Side-chain swaps in a nanobody designed against an archaeal monooxygenase

The target is a monooxygenase from Candidatus Bathyarchaeota archaeon: MRVLQVRFKFKVPRAELEKSILEVAPKFRPGGEVQGLLWKIWLINESESLLSGIYLFKDEASVETYLRGELFSALKKNPTISDLEVKIFEILREPTKITHGPIE

The starting nanobody, numbered sequentially rather than by an antibody scheme: QVKLQESGGGLVQPGGSLRLSCASSVPSRDILDSGWYRQAPGKQRELVAGIRSGGGTDYADSVKGRFTISRDDAKNTVFLQMNSLTTEDTAVYYCNADVLLSRTMRKYWGQGTQVTVSS

The predicted pose of the binder on its target:
């Protein structure tokens, strides 16, 4: 399992951003367009104009397939965002289980 | 250090052709996407063409049918073939790449190459 972290600043009002998010979110369903995605948490800090996603993937190969795919490519080319950050993490499984992190 | 180096710019008459090259210091297996952007004086930088690691391409409407992006993975080089050039294509052309190294994706830009279309 791997965790993908993506964050960026947005240049549009929150209401416009949320409308766009709700249109794209179904593509991130289990068994949807994003192969190997188990779940995604969508995060916002409006005062800092930050949107973030925390993704649990089955494996690192699935993360890399997503990062090379059309859906993520469209995000990278979106002119309404800036300061895009992308990092892949290993999970410290035992402490995560002790604190009931949702990795099952 | 990741470096992108453009070449192939210059002065050309309207209706002419140029081929831009972007050589990468990293192998293509570490690159997710590559693209060409351009910036004319007093204007914002705009996407011209993009190519993904899987081979998919896209183009700005203003260049469709005239420009072709391609890649030679053995040479770690991305090309932009520009045909039927007009004075409106005059700009500095920049290549970029999204590079995934050490589980972090970063965007890199070349220094730019000038393309001037005039009679």
């Amino acid at each position: 399992m791997r965790v993908l972290q993506v964050r960026f600043k947005f240049k549009v009002p929150r209401a416009e951003l949320e409308k766009s998010i709700l249109e794209v979110a179904p593509k991130f369903r289990p068994g949807g367009e994003v192969q190997g995605l188990l779940w995604k948490i969508w995060l916002i800090n409006e005062s800092e104009s930050l949107l973030s996603g925390i993704y649990l993937f089955k494996d690192e190969a699935s993360v890399e397939t997503y990062l090379r795919g059309e859906l993520f490519s469209a995000l990278k080319k979106n002119p309404t965002i800036s300061d895009l950050e992308v990092k892949i993490f290993e999970i410290l499984r035992e402490p995560t289980k002790i604190t009931h992190g949702p990795i099952e | 250090q990741v470096k992108l180096q453009e070449s192939g710019g210059g002065l050309v008459q309207p209706g002419g052709s140029l081929r831009l090259s972007c050589a990468s210091s990293v192998p293509s297996r570490d690159i997710l996407d590559s693209g060409w952007y351009r910036q004319a004086p007093g204007k914002q930088r705009e996407l011209v063409a993009g190519i993904r690691s899987g081979g998919g391409t896209d183009y700005a409407d203003s260049v469709k049918g005239r420009f072709t992006i391609s890649r030679d993975d053995a040479k770690n080089t991305v090309f932009l073939q520009m045909n039927s050039l007009t004075t409106e294509d005059t700009a500095v052309y920049y290549c970029n790449a999204d590079v995934l190294l050490s589980r972090t994706m970063r965007k890199y830009w070349g220094q730019g190459t000038q393309v001037t279309v005039s009679s």

All structures and changes in binding described here are computed predictions, not measurements.

Problem. What happens when the starting binder receives G56K in CDR2 and S102N in CDR3?

Solution. Predicted affinity rises, and G56K/S102N becomes the working design. Gly56 had no stable contact, whereas Lys56 reaches the target's Glu70, resting against it and forming a salt bridge. Position 102 stays free of steady contacts. The new charge pair is a plausible cause, though the swaps are not tested separately.

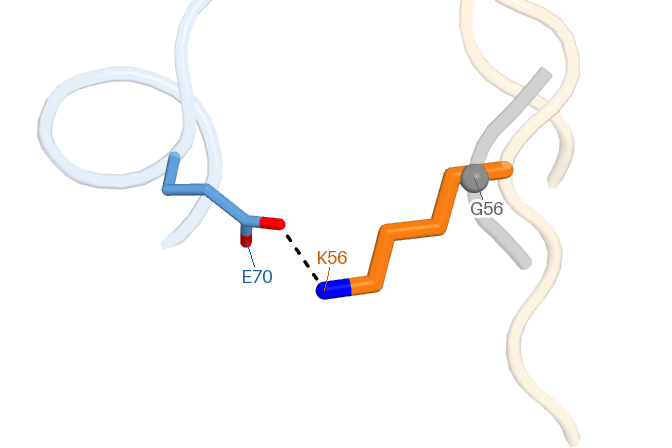
G56K beside the target's Glu70, with the old side chain in gray, the new one in orange and target residues in blue. Here and below, any dashes link polar atoms that lie close in one sampled model; a bond that most other predictions lack is treated as absent in the text.

Problem. How does the working design respond to I31V in CDR1?

Solution. Predicted binding is unchanged, and the swap is not kept. The binder's Ile31 hydrogen-bonds to the target's Arg68 through its backbone, and Val31 does the same. Trimming a methyl group apparently matters little to a main-chain contact.

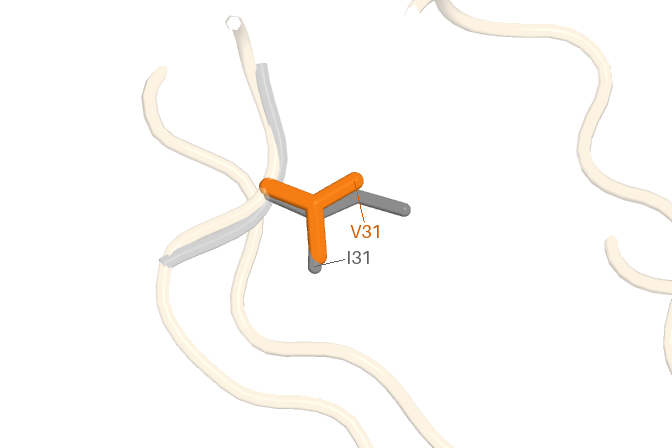
I31V, with no target residue near enough to be drawn.

Problem. What comes of R52L, which removes a charge from CDR2?

Solution. The swap is predicted to be neutral, so Arg52 stays. That arginine lies against the target's Glu70 and forms a salt bridge with it; leucine only grazes the target's Arg68, Glu70 and Ser73. The bridge seems expendable, perhaps because the binder's Lys56 also pairs with Glu70.

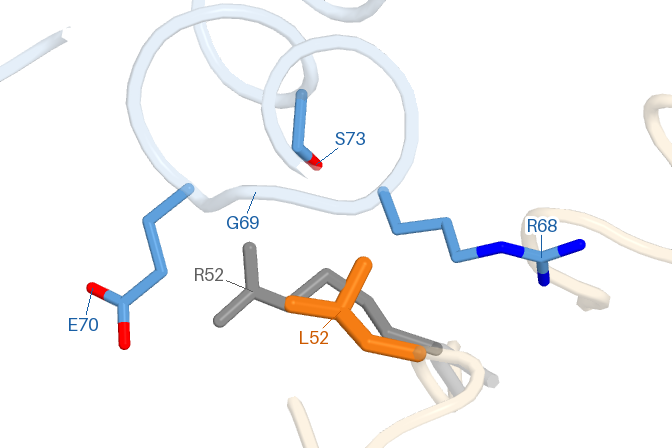
R52L near the target's Arg68, Gly69, Glu70 and Ser73.

Problem. D58L/D98Y replaces acids in CDR2 and CDR3. What is the effect?

Solution. Predicted affinity holds steady, and neither swap is adopted. The binder's Asp58 and Asp98 formed salt bridges with the target's Lys77 and Lys76, respectively. Leu58 now leans on Lys77, while Tyr98 lies against Lys76 and hydrogen-bonds to its backbone. The binder's Asp33 also gains a bridge to Lys77. These new contacts may offset the lost charge pairs.

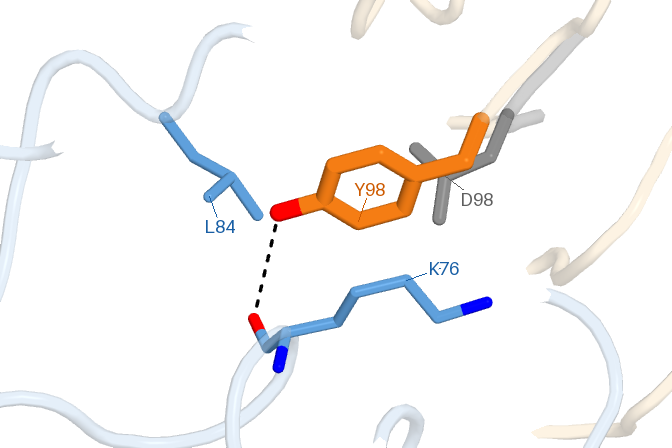
D98Y with the target's Lys76 and Leu84.

Problem. How does the binder fare with L32P in CDR1 and S53R in CDR2?

Solution. Predicted binding is sharply reduced, and the pair is dropped. The binder's Leu32 and Ser53 both touched the target's Arg68, the serine also by a hydrogen bond. The variant cannot be placed reliably on the target, so its contacts are unknown. A bulky positive residue beside Arg68 could be repelled, or proline could distort the loop; this round cannot tell which.

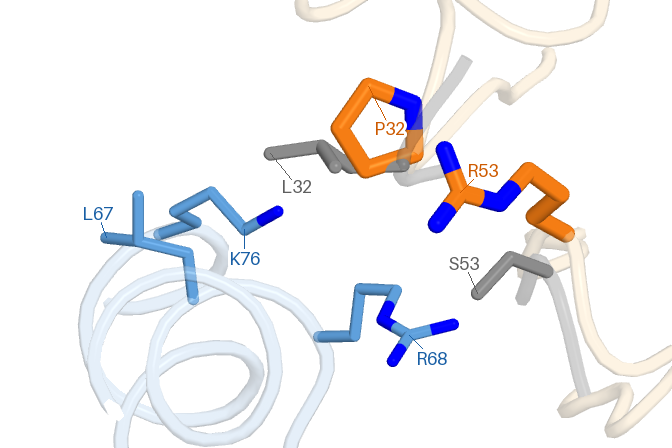
L32P/S53R with the target's Leu67, Arg68 and Lys76.

Problem. What follows from R29L in CDR1 together with D58G in CDR2?

Solution. The pair is computed to be neutral, leaving the working design as it is. The binder loses the backbone hydrogen bonds from positions 29 and 31 to the target's Arg68, along with Asp58's salt bridge to the target's Lys77. Its Asp30, however, now pairs with Arg68, although near the target's like-charged Glu64. CDR1 seems able to hold this arginine in more than one way.

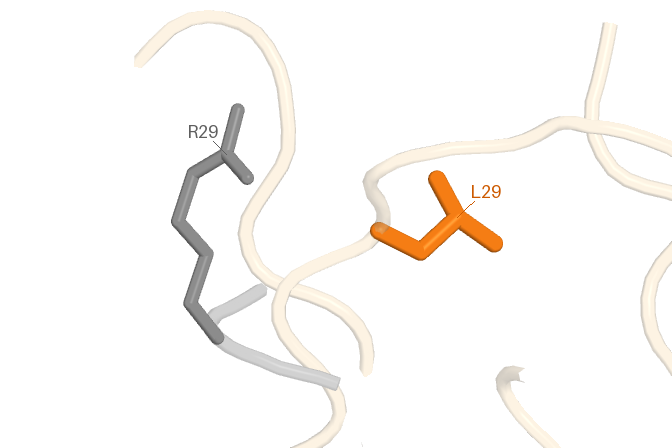
R29L, with the old binder laid onto the new pose and no target residue close enough to show.

Problem. What does D58Q in CDR2 do when combined with M105G in CDR3?

Solution. The combination is computed to be unfavorable and is set aside. Gln58 touches the target's Lys77 without a salt bridge. The binder's Met105 nestled against the target's Phe72, Lys76 and Val86; glycine retains only the main-chain hydrogen bond to Val86. The binder's Asp98 also loses its bridge to Lys76. Since earlier variants gave up Asp58 without apparent cost, the missing methionine is the likelier cause.

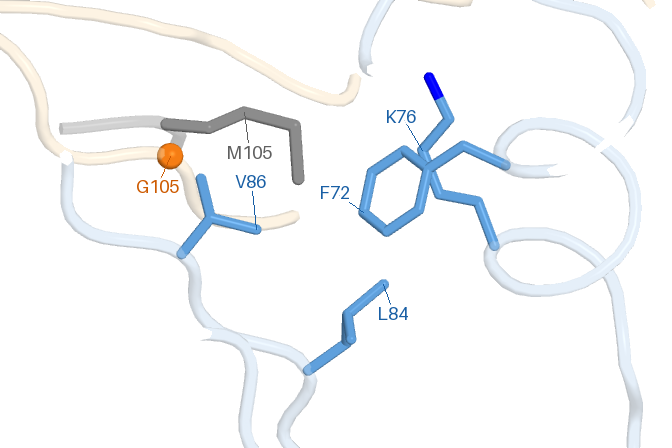
M105G with the target's Phe72, Lys76, Leu84 and Val86.

Problem. D33E lengthens a CDR1 side chain by one methylene. What results?

Solution. Predicted binding is improved, and Glu33 joins the working design. Asp33 formed a salt bridge with the target's Lys76 alone. Glutamate bridges both Lys76 and Lys77 and hydrogen-bonds to the target's Ser73, so its extra reach probably suits this positive stretch of helix. Nearby, the binder's framework residue Leu47 comes to rest on Lys77, while its Arg52 stops bridging to the target's Glu70.

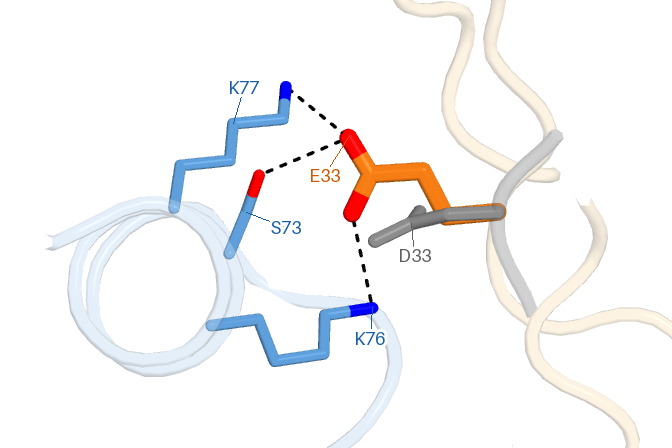
D33E with the target's Ser73, Lys76 and Lys77.

Problem. What is the outcome of E33Q in CDR1 with T104Y in CDR3?

Solution. Predicted affinity falls steeply, so both swaps are discarded. Gln33 has nearly the shape of glutamate but no charge, and only a hydrogen bond to the target's Lys76 replaces the former links to Ser73, Lys76 and Lys77. The binder's Tyr104 lies on the target's Lys87, as threonine did. The lost charge is the natural suspect, but a cost from the larger tyrosine cannot be excluded.

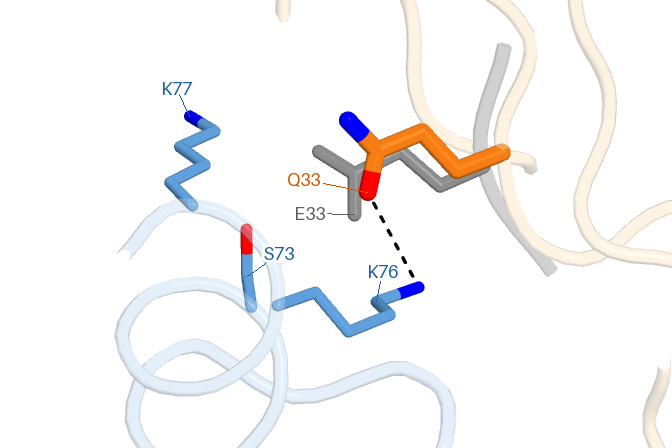
E33Q with the target's Ser73, Lys76 and Lys77.

Problem. How does G50D in CDR2, paired with L100T in CDR3, affect the design?

Solution. The pair is predicted to be strongly deleterious and is not retained. Gly50 hardly reached the target's Lys77, and Asp50 forms a salt bridge with it. But the binder's Leu100 sat against the target's Glu64, Leu67 and Ile88, and the shorter, polar threonine has no lasting contact. Losing that largely hydrophobic packing may outweigh the new bridge, although Asp50 could itself unsettle CDR2, where Arg52 changes partners.

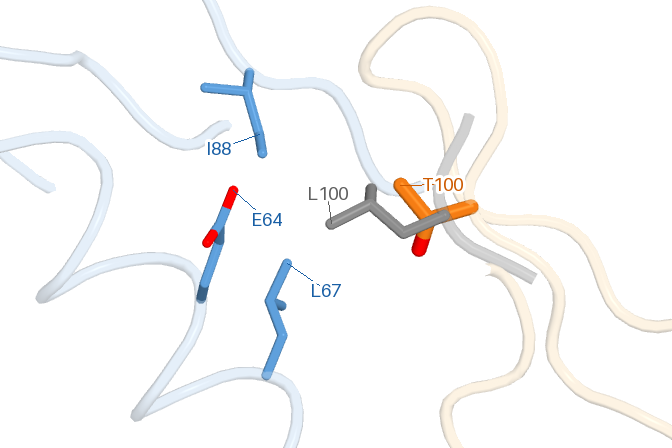
L100T with the target's Glu64, Leu67 and Ile88.

Problem. What does L32P do by itself in CDR1?

Solution. Predicted binding stays about the same, and Leu32 is retained. The leucine touches the target's Leu67 and Arg68, proline only Arg68. A few other contacts fade, including that of the binder's Leu100 with the target's Ile88, without evident cost. This tolerance casts suspicion on S53R in the earlier L32P/S53R round, though that design still had Asp33.

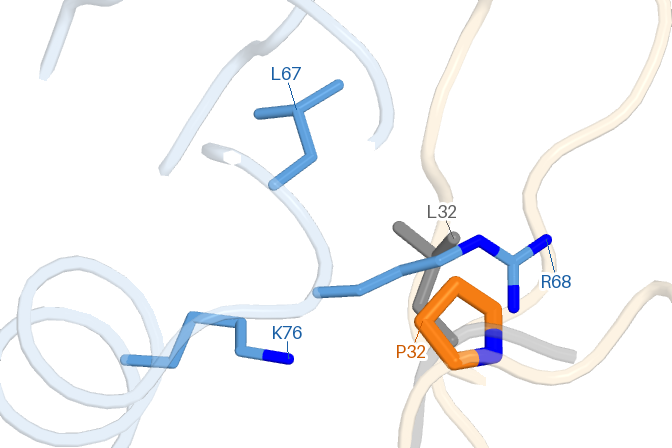
L32P with the target's Leu67, Arg68 and Lys76.

Problem. What happens with R29K in CDR1 and R103A in CDR3?

Solution. These swaps are expected to hurt, and the working design stands. Lys29 preserves the backbone hydrogen bond to the target's Arg68. Ala103 still touches the target's Ile88 and keeps the main-chain hydrogen bond to it, but lacks arginine's salt bridges to the target's Glu60 and Glu90. Those bridges probably explain the difference, even though Arg103 has to sit near the target's positive Arg2.

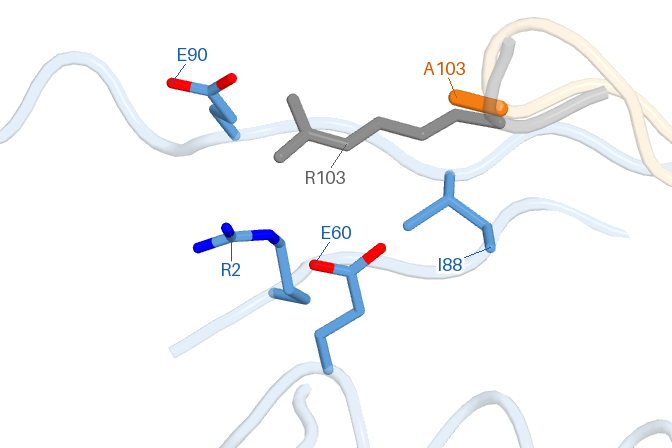
R103A with the target's Arg2, Glu60, Ile88 and Glu90.

Problem. What results from combining L32P in CDR1 with L100K in CDR3?

Solution. Predicted affinity drops a long way, and the variant is abandoned. No dependable binding pose emerges. Because L32P alone was neutral in the same working design, the drop points to Lys100, at least in this combination. The target's Glu64 might seem a good partner for lysine, but its neighbors Leu67 and Ile88 presumably favor a nonpolar side chain, consistent with the L100T variant.

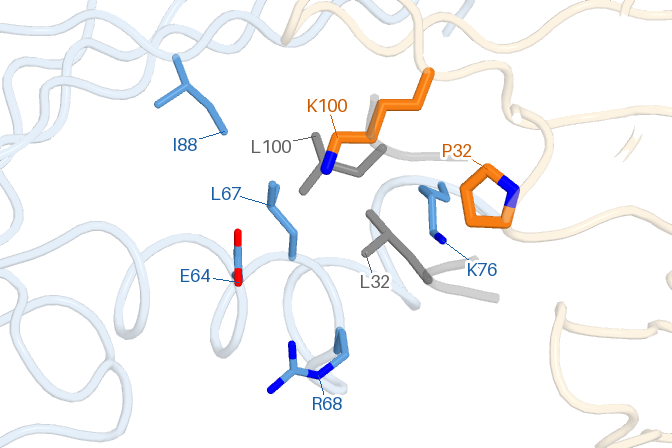
L32P/L100K with the target's Glu64, Leu67, Arg68, Lys76 and Ile88.

Problem. How does the design respond to I31Y in CDR1 and S53N in CDR2?

Solution. Predicted binding is reduced, so neither swap carries forward. Asn53 still touches the target's Arg68 but lacks serine's hydrogen bond, and the backbone bonds from binder positions 29 and 31 to that arginine disappear. Those backbone bonds were lost harmlessly in an earlier round, but this time Asp30 does not step in. A looser hold on Arg68 is a reasonable explanation, with either swap possibly responsible.

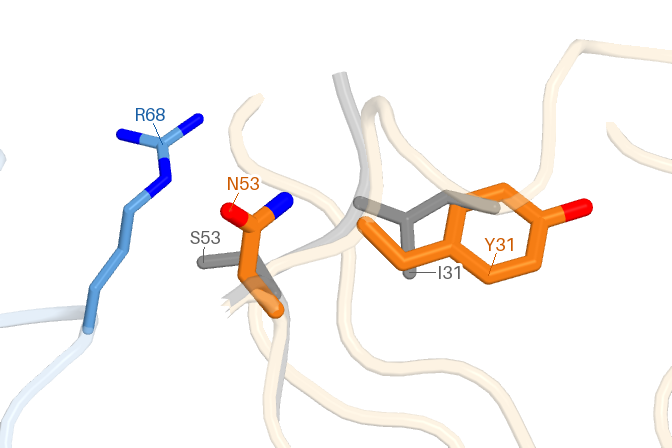
I31Y/S53N beside the target's Arg68.

Problem. R103E reverses a charge in CDR3. What does it do?

Solution. The swap is computed to be unfavorable, and Arg103 remains. Glu103 keeps the packing and main-chain hydrogen bond with the target's Ile88, but the salt bridges to the target's Glu60 and Glu90 are gone, and it now sits near Glu60's like charge. Together with the alanine variant, this suggests that the site prefers a long, positive side chain.

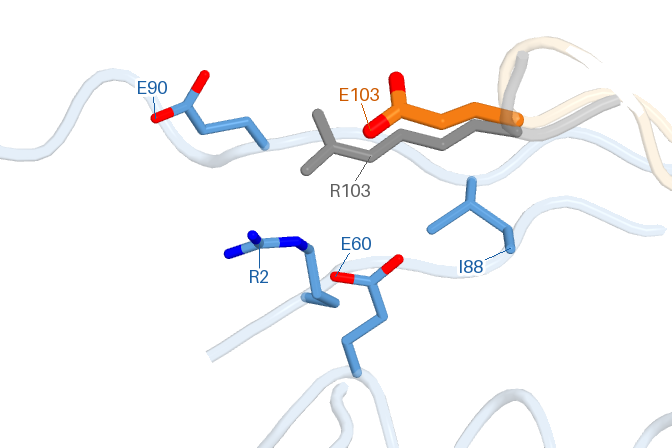
R103E with the target's Arg2, Glu60, Ile88 and Glu90.

Problem. D58R reverses a charge in CDR2. What is its effect?

Solution. Predicted affinity falls, and the working design keeps Asp58. The salt bridge to the target's Lys77 gives way to simple contact between arginine and lysine. Variants with leucine or glycine here were neutral, so the cost probably comes more from adding positive charge beside Lys77 than from removing the acid.

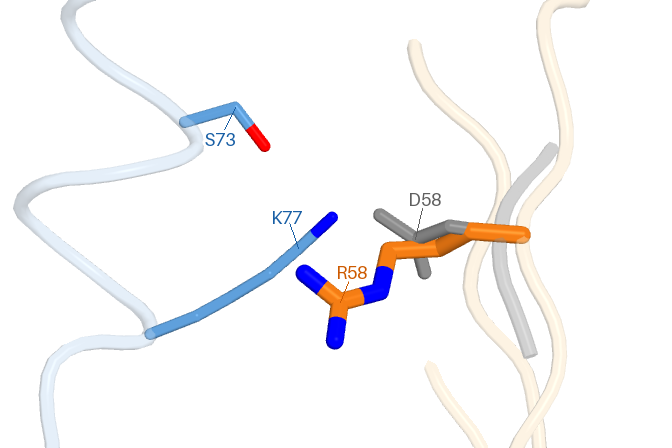
D58R with the target's Ser73 and Lys77.

Problem. What comes of R52L in CDR2 together with T104V in CDR3?

Solution. The pair is predicted to be beneficial, and both swaps enter the working design. The binder's Arg52 touched the target's Gly69 and Glu70 and hydrogen-bonded to the backbone of Arg68. Leu52 touches only Glu70, and the binder's Lys56 settles back against that residue. Val104 lies on the target's Lys87 like threonine, with a methyl in place of the hydroxyl. The contacts do not clearly explain the gain. R52L was neutral alone, but before Glu33 arrived, so neither swap can take the credit.

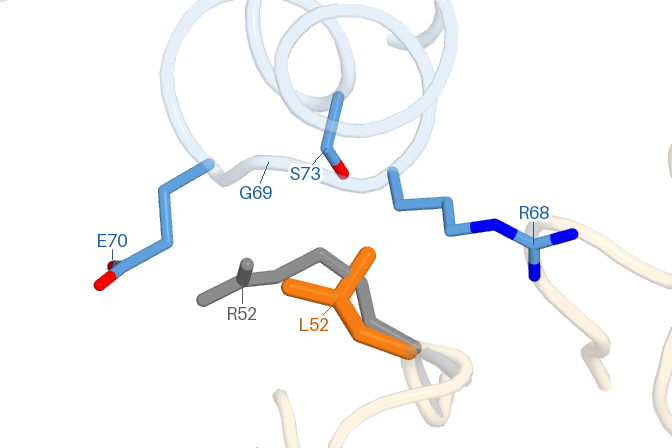
R52L with the target's Arg68, Gly69, Glu70 and Ser73.

Problem. How do E33D in CDR1 and S53T in CDR2 fare together?

Solution. They are expected to hurt considerably and are not kept. Asp33 reaches the target's Lys76 but no longer Ser73 or Lys77, undoing the earlier extension. Thr53 merely brushes the target's Arg68, without serine's hydrogen bond. The binder's Leu47 and Leu52 also lose contact. Both swaps are chemically conservative, yet each removes polar links, and both may contribute.

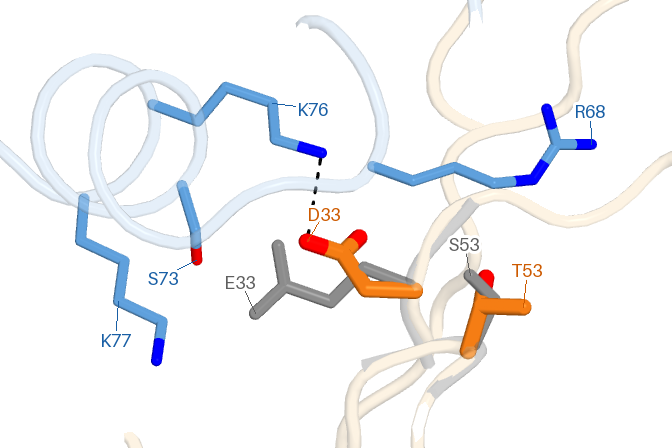
E33D/S53T with the target's Arg68, Ser73, Lys76 and Lys77.

The best design overall carries D33E/R52L/G56K/S102N/T104V. Its interface is modelled with confidence, and its predicted binding is far better than that of the starting nanobody.

Its sequence is: QVKLQESGGGLVQPGGSLRLSCASSVPSRDILESGWYRQAPGKQRELVAGILSGGKTDYADSVKGRFTISRDDAKNTVFLQMNSLTTEDTAVYYCNADVLLNRVMRKYWGQGTQVTVSS

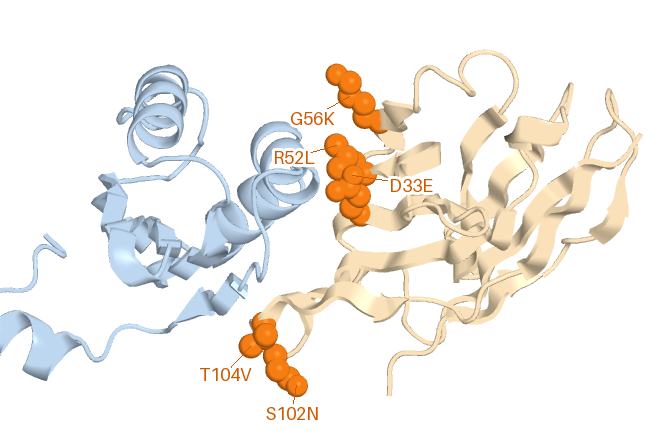
The final complex, with the target in pale blue, the binder in pale orange and side chains that differ from the start as orange spheres.

Against this target, the predictions favor a CDR3 that bonds main chain to main chain with the strand carrying the target's Val86 and Ile88. Its side chains should include a hydrophobic residue such as Leu100 beside the target's Ile88, Met105 against the target's Phe72 and Val86, and the long, positive Arg103 between the target's Glu60 and Glu90.

Along the target's helical surface, they favor glutamate at binder position 33, long enough to reach Ser73, Lys76 and Lys77, and a small serine at 53 to hydrogen-bond with Arg68. Lys56, facing the target's Glu70, and the nonpolar Leu52 and Val104 belong to favorable pairs of swaps, though their individual shares are unresolved. Binder positions 29, 32, 58 and 98 appear more tolerant.

The predictions argue against a polar or charged residue at binder position 100, stripping the side chain from 105, removing or reversing the charge at 103, shortening or neutralizing Glu33, enlarging Ser53, and placing a positive charge at 58. Several of these cautions rest on paired swaps and are less certain than those tested singly.